Interviewer: What is the target?

Designer: It is an MbtH-like domain-containing protein, and the binder is an antibody Fv. All structures and changes in binding here are predictions, not measurements.

Interviewer: The target sequence is: MTSVFDRDDIQFQVVVNHEEQYSIWPDYKAIPNGWRAVGKSGLKKDCLAYIDEVWTDMRPLSLRQQMAEAAAQ

The starting antibody, numbered sequentially along each chain, is: VH: QVQLKQSGPGLVQPGGSLSITCTVSGFKFTLYHFHWVRQSPGKGLEWLGVIATLGIKNYNTPFTSRLSINKDNSKSQVFFKMNSLQSNDTAIYYCARSGAGSVGVLAYWGQGTLVTVSA VL: DIQMTQSPVILSVSPGERVSFSCRASQSVDKYLHWYQQRTNGSPRLLIKYASTLQSGIPSRFSGSGSGTDFTLSINSVESEDIADYYCQQTDDDPMTFGAGTKLELK

Predicted structure:
């Protein structure tokens, strides 16, 4: 599979799902259902670096909320 | 530590179905593509298909009618299902993860699941 | 489909010798050629990506070269832990395809 994802010279955008999990997507392609843009675009390495900076808790949002509720009990 | 752990092994009757779950840990699941590759004496290493980061799937042409790949982002699981197995489907089945920012470079592999289709 | 031809089928060498593995593609795959090692009872292990880039954690005695249709994997001083099967893989065109492998054994 040759892929635009292997290219270092095209523009990507950062996307996030309902569980606050992140990924990258070519900025010229329609974003699939279940994902939304966060407003960050750039080369692949810039988008991945941004994700490293903002996605610091790998637990899905639903799990984080469940654990927070359990701790409050 | 990056880990890909596969369910198995399996014994399948001719015409039966195969399901394998690849449970992964140690990395940000949605950044990567997940592939299924099998290895058999007759055909060696054979790419079966991929589920991409945002859920788009691509299957090797001979398998499109009987293969289904899915994933659950919240559980970090990838699912492989193949129907209508015959004796020449006997193989070791692997899940594999792409490298960061790449699609087809298979940087990490599961331990493999031996599947035997009895004659 | 792009056919990947590996030669020879078996390489027999003494410890400390240099060894080279050949992989030839039926059409140009540019630099989209990767090398894997598989030890007995193990899963494939990525060694070289994009023809010549060493994967993190792989010993520097491994190297890769080539582009287009002809590719070479080299081990500059073979060690006993290098006994394995070696596979090339192209990712330039779908479906991605693998060679049939070369077995490395020690004399």
């Amino acid at each position: 599979m040759t892929s635009v994802f292997d290219r270092d010279d095209i523009q990507f955008q950062v996307v996030v799902n309902h569980e606050e999990q992140y990924s990258i997507w070519p900025d010229y392609k329609a974003i699939p259902n279940g994902w939304r843009a966060v407003g960050k675009s750039g080369l692949k390495k810039d988008c991945l670096a941004y994700i490293d900076e903002v996605w610091t808790d790998m637990r899905p949002l639903s799990l984080r909320q469940q654990m927070a509720e359990a701790a409050a009990q | 530590q990056v880990q890909l752990k596969q369910s198995g092994p399996g014994l399948v009757q001719p015409g039966g179905s195969l399901s394998i779950t690849c449970t992964v840990s140690g990395f940000k699941f949605t950044l990567y593509h997940f592939h299924w590759v099998r290895q058999s004496p007759g055909k060696g290493l054979e790419w079966l298909g991929v589920i991409a980061t945002l859920g788009i799937k691509n299957y090797n042409t001979p398998f499109t009618s009987r293969l289904s790949i899915n994933k659950d982002n919240s559980k970090s699981q990838v699912f492989f299902k193949m129907n209508s197995l015959q004796s020449n489907d006997t193989a070791i089945y692997y899940c594999a993860r792409s490298g960061a920012g790449s699609v087809g470079v298979l940087a990490y592999w599961g331990q493999g699941t031996l599947v035997t289709v009895s004659a | 489909d792009i056919q990947m031809t590996q030669s020879p089928v078996i390489l027999s060498v003494s410890p400390g010798e240099r060894v080279s593995f050949s992989c030839r593609a039926s059409q140009s795959v540019d630099k989209y050629l990767h090398w894997y090692q598989q030890r007995t009872n193990g899963s494939p292990r990525l060694l070289i990506k994009y023809a010549s880039t060493l994967q993190s954690g792989i010993p520097s005695r491994f190297s890769g070269s080539g582009s287009g249709t002809d590719f070479t994997l080299s081990i500059n001083s073979v060690e006993s832990e290098d006994i394995a099967d070696y596979y090339c893989q192209q990712t330039d065109d779908d479906p991605m395809t693998f060679g049939a492998g070369t077995k490395l054994e020690l004399k």

Where is the site?

Designer: It spans the target's N-terminal residues, a strand surface around Ser23 and Trp25, nearby Trp35, and a helix carrying Lys44, Leu48 and Ile51. VH makes most of the contacts.

Interviewer: What does VH G101L do, in CDR-H3?

Designer: It ranks worse. Gly101 makes a backbone hydrogen bond to target Lys44, whereas leucine rests against Lys44 and Leu48 without that bond. The added hydrophobic contact apparently brings no net gain.

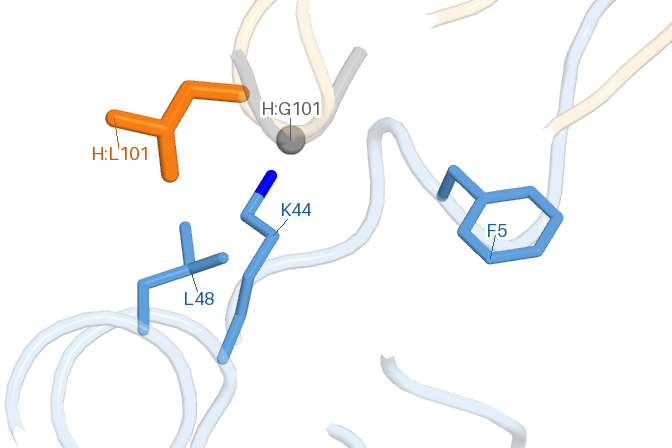
VH G101L near target Phe5, Lys44 and Leu48, with the old side chain gray, the new one orange and target residues blue. Here and below, any dashes link polar atoms that lie close in one sampled model; the description keeps to bonds found in a majority of the models.

Interviewer: And VH T30Y with L31S, in CDR-H1?

Designer: Computed binding drops sharply. Thr30 normally fits against target Gln21 and Trp35 and hydrogen-bonds to the Tyr22 backbone, while Leu31 meets Ile51. The mutant has no reliable pose, and either mutation could be responsible.

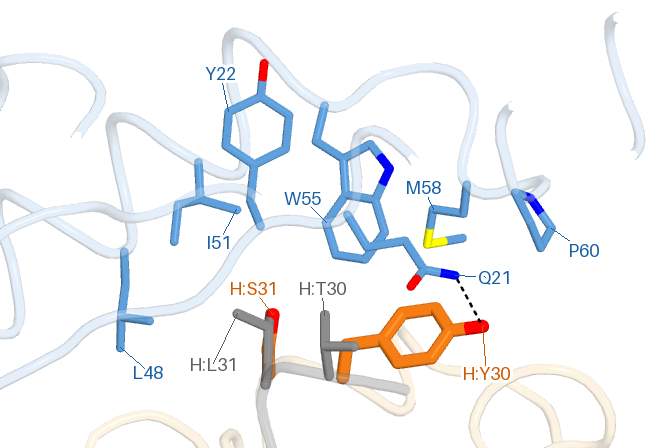
VH T30Y and L31S near target Gln21, Tyr22 and Ile51.

Interviewer: What about VH L31I?

Designer: It is predicted to be neutral. Isoleucine touches target Ser23 instead of Ile51, and VL Asp92 loses its backbone bond to target Thr2. A similar hydrophobic side chain seems tolerable, but Leu31 stays.

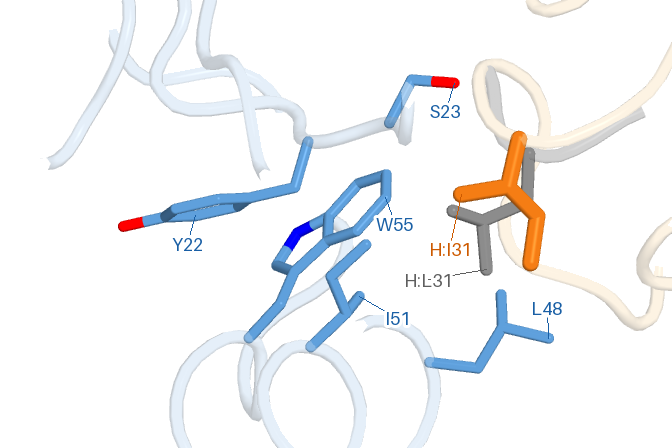
VH L31I near target Ser23 and Ile51.

Interviewer: How does VH G101T fare?

Designer: It ranks about level with the baseline. Threonine touches target Lys44 but also gives up the backbone bond, so that loss alone probably doesn't explain leucine's result. Elsewhere, VH Thr53 gains a hydrogen bond to target Ser23, and VL Tyr50 loses its bond to Asp6.

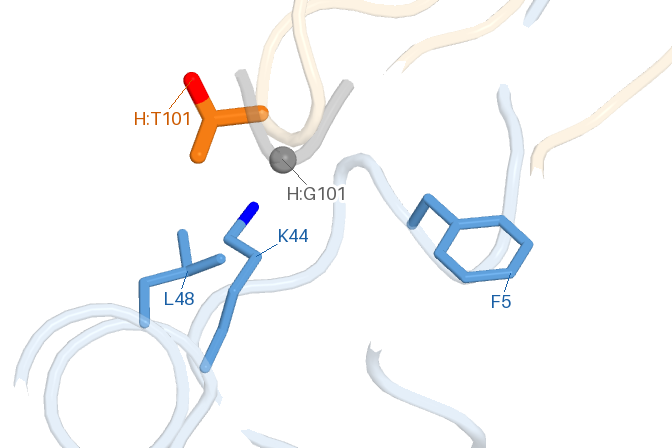
VH G101T near target Lys44 and Leu48.

Interviewer: And VH T53N, in CDR-H2?

Designer: It is predicted to be beneficial and becomes the baseline. Threonine only grazes the target. Asparagine contacts target Phe5 and hydrogen-bonds to Ser23 and the Ile24 backbone, so its longer, polar side chain probably suits this stretch of strand.

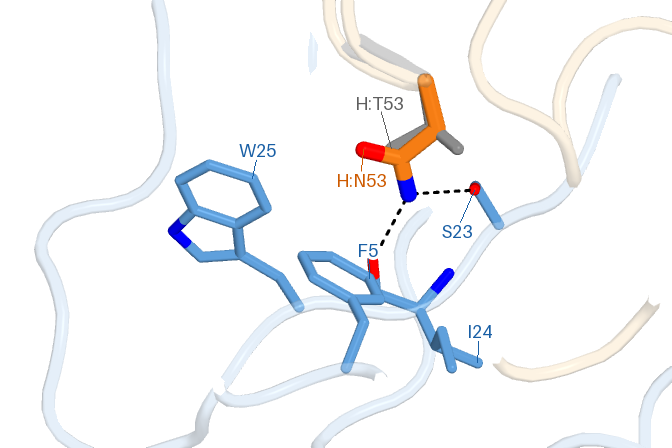
VH T53N near target Phe5, Ser23 and Ile24.

Interviewer: What happens with VH H33A plus VL D92T?

Designer: The pair is expected to hurt badly. In the baseline, His33 lies against target Phe5 and Asp92 hydrogen-bonds to target Thr2. Losing the ring or the carboxylate could matter, but the mutant's placement is too uncertain to tell.

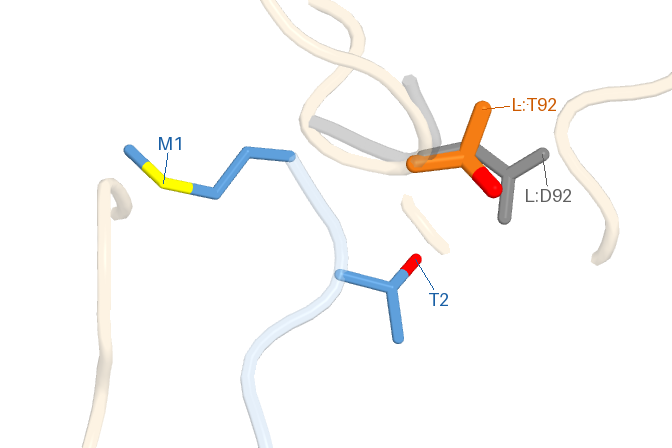
VL D92T near target Met1 and Thr2, with the mutant overlaid on the earlier pose.

Interviewer: And VH T30Y with VL D93Y?

Designer: This mutant ranks far worse, with no dependable pose. Asp93 only brushes target Met1 and Thr2, while Thr30 is closely engaged. That makes crowding by Tyr30 a plausible cause, though it isn't isolated.

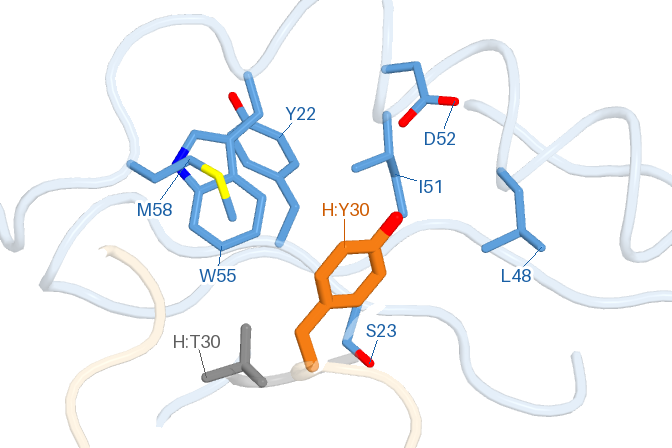
VH T30Y near target Tyr22, Ser23 and Trp55.

Interviewer: What about VH F27D with N53G?

Designer: Computed binding goes down. Position 27 hardly reaches target Met58 with either residue. Glycine gives up Asn53's hydrogen bonds to target Ser23 and Ile24, a likely cost, although Asp27 may contribute.

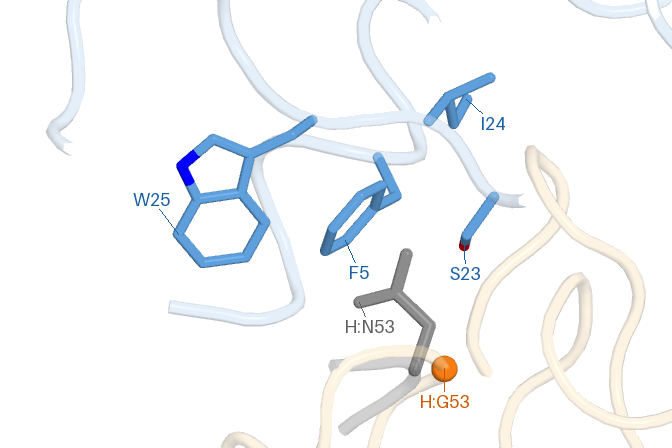
VH N53G near target Phe5, Ser23 and Ile24.

Interviewer: What does VH L54F do?

Designer: It underperforms severely in silico. Leu54 nestles among target Val15, Trp25, Pro32 and Trp35, and with phenylalanine no convincing pose emerges. I infer that this hydrophobic pocket is selective about size and shape.

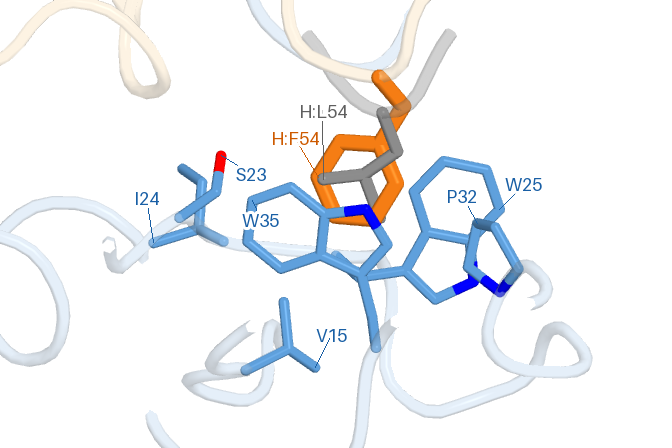
VH L54F near target Val15, Trp25, Pro32 and Trp35.

Interviewer: And VH L31T with S102R?

Designer: They are predicted to be strongly deleterious. Leu31 contacts target Ser23 and Ile51 in this baseline, while Ser102 skims Phe5 and Asp6. The mutant can't be placed confidently, so lost hydrophobic contact and arginine's bulk both remain possible causes.

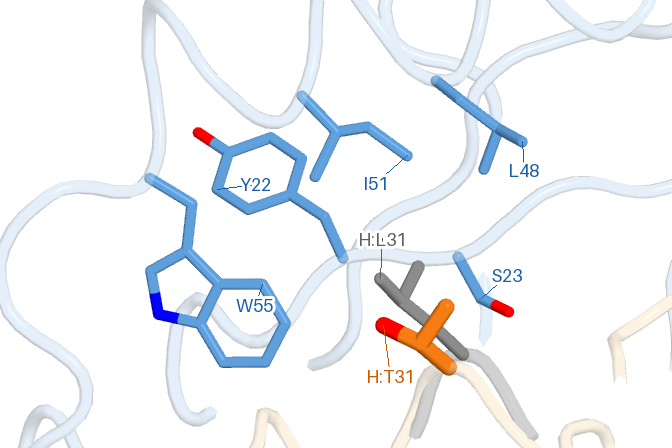
VH L31T near target Ser23 and Ile51, with the mutant overlaid on the earlier pose.

Interviewer: How about VH T30V with L31R?

Designer: Computed binding falls a long way. Valine preserves much of threonine's packing but has no hydroxyl for the target's Tyr22 backbone. Arg31 leaves Ile51 for Leu48 and a salt bridge with target Asp52, while VH Lys28 loses its bond to the Trp55 backbone. The new charge pair apparently doesn't compensate.

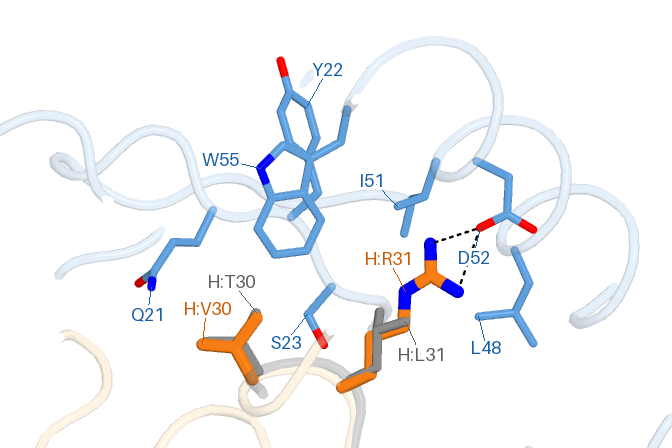
VH T30V and L31R near target Tyr22, Leu48, Ile51 and Asp52.

Interviewer: And VH T30A with VL D94I?

Designer: That ranks much worse. Ala30 keeps the backbone bond to target Ser23 and contact with Trp35, but loses Gln21 and Tyr22. Position 94 goes from grazing target Met1 to no stable contact, and VH Val103 loses its backbone bond to Asp6. The missing threonine hydroxyl is again a suspect.

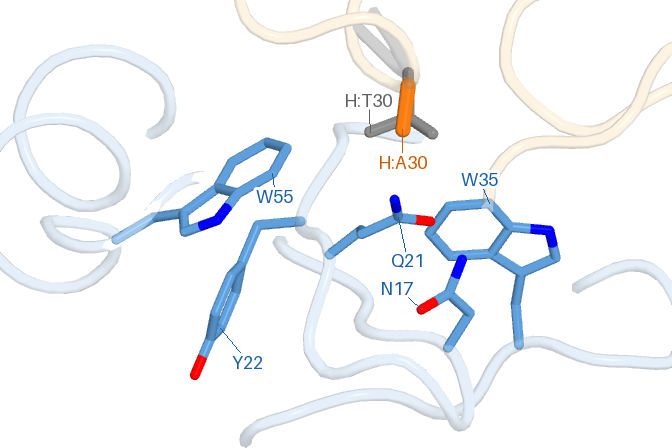
VH T30A near target Gln21, Tyr22 and Trp35.

Interviewer: What about VH L31Q with L54N?

Designer: It is expected to hurt greatly, and the pose is unresolved. Polar amides replace the leucines facing target Ile51 and the Trp25 pocket. They probably suit those hydrophobic surfaces poorly, though their effects can't be separated.

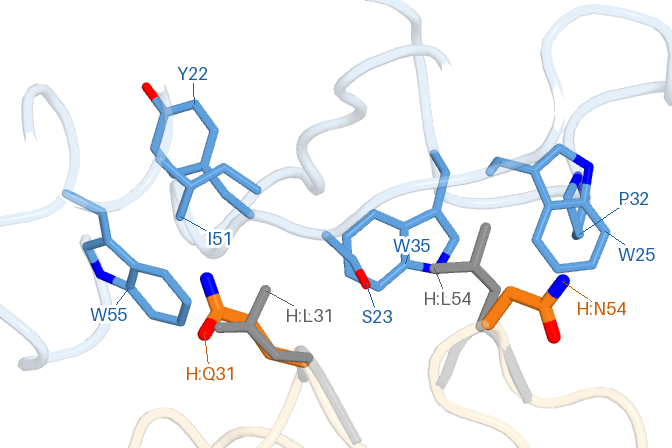
VH L31Q and L54N near target Trp25, Trp35 and Ile51, with the mutant overlaid on the earlier pose.

Interviewer: And VH A52M with G101R?

Designer: This mutant outperforms the baseline in silico and replaces it. Ala52 has no lasting target contact, whereas methionine reaches Trp25. Arg101 keeps the backbone bond to target Lys44 and also lies against that residue. The extra packing may explain the gain, but neither mutation can take sole credit.

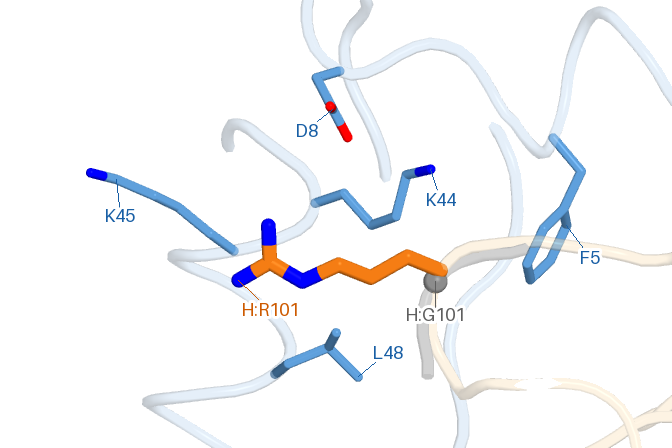
VH G101R near target Asp8, Lys44 and Leu48.

Interviewer: What does VH H33N do?

Designer: It is predicted to be highly deleterious. Asparagine loses histidine's contact with target Phe5, and VH Met52 shifts from target Trp25 to Phe5. The histidine ring probably supplies packing that a small amide cannot.

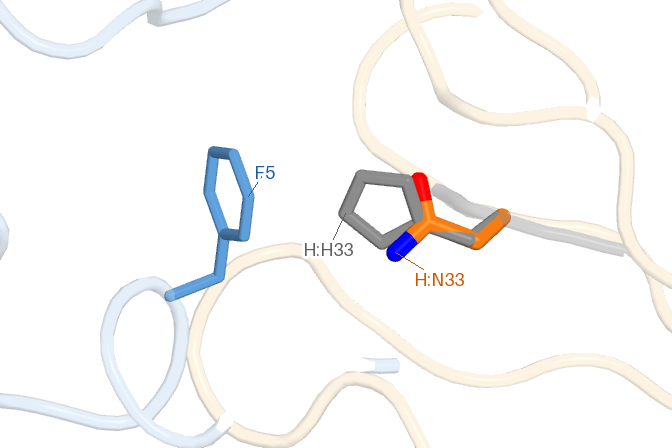
VH H33N near target Phe5.

Interviewer: And VH R101T with VL Y50M?

Designer: Computed binding is about unchanged, so the baseline stays. Thr101 retains the backbone bond and contact with target Lys44, while Met50 loses tyrosine's hydrogen bond to Asp6. VH Met52 again moves from Trp25 to Phe5. Neither Arg101 nor Tyr50 looks essential, though the mutations could offset each other.

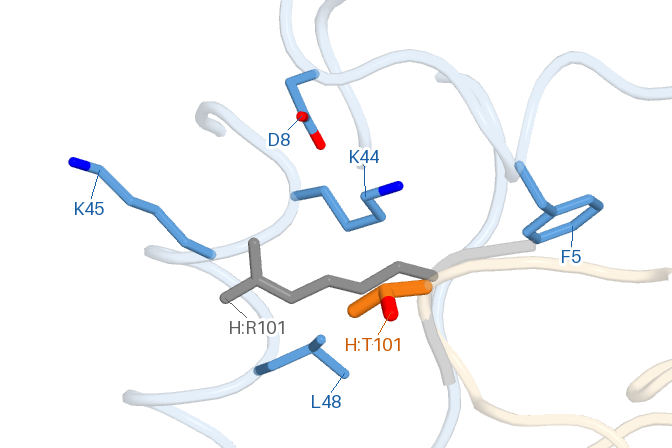
VH R101T near target Lys44 and Leu48.

Interviewer: What about VH N53G alone?

Designer: It ranks far worse. The hydrogen bonds to target Ser23 and Ile24 disappear, VH His33 loses Phe5, and Met52 leaves Trp25. This isolates Asn53's value and suggests it also helps position its neighbors.

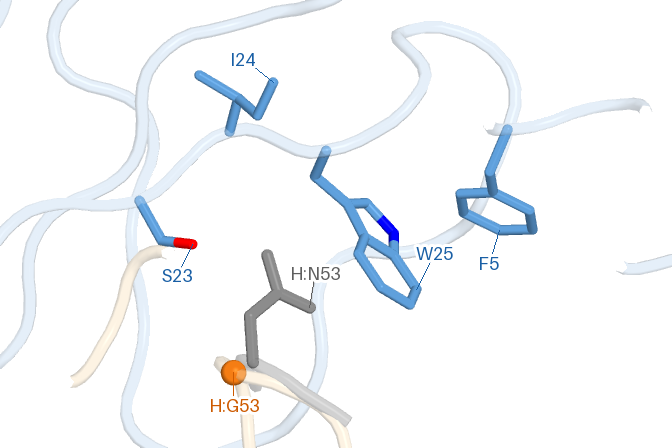
VH N53G near target Ser23, Ile24 and Trp25.

Interviewer: Which design comes out best overall?

Designer: The one carrying VH A52M, T53N and G101R, which ranks far better than the start and has a confidently predicted interface. Its sequence is: VH: QVQLKQSGPGLVQPGGSLSITCTVSGFKFTLYHFHWVRQSPGKGLEWLGVIMNLGIKNYNTPFTSRLSINKDNSKSQVFFKMNSLQSNDTAIYYCARSGARSVGVLAYWGQGTLVTVSA VL: DIQMTQSPVILSVSPGERVSFSCRASQSVDKYLHWYQQRTNGSPRLLIKYASTLQSGIPSRFSGSGSGTDFTLSINSVESEDIADYYCQQTDDDPMTFGAGTKLELK

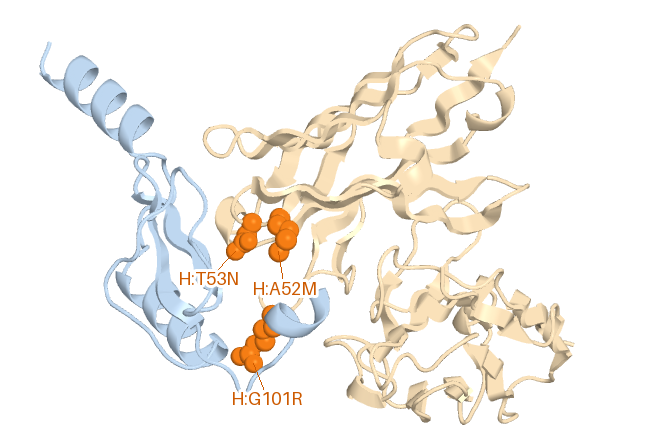
The final complex, with the target pale blue, the binder pale orange and side chains that differ from the start as orange spheres.

Interviewer: So what does this target want from a binder?

Designer: The predictions favor a short amide at VH 53 for target Ser23 and the Ile24 backbone, leucine at VH 54 in the Trp25 pocket, and histidine at VH 33 against Phe5. Single mutations support each of these.

With less certainty, they favor VH Thr30's hydroxyl for the target's Tyr22 backbone and an aliphatic residue at VH 31. VH Met52 and Arg101 are favored as a pair, though position 101 also accepts threonine. VH Lys28's salt bridge to target Asp52 persists, but no mutant tests it.

The predictions argue against phenylalanine at VH 54, glycine at 53, asparagine at 33 and leucine at 101. Replacing Thr30 or making position 31 polar also looks risky, although those mutations appear only in pairs.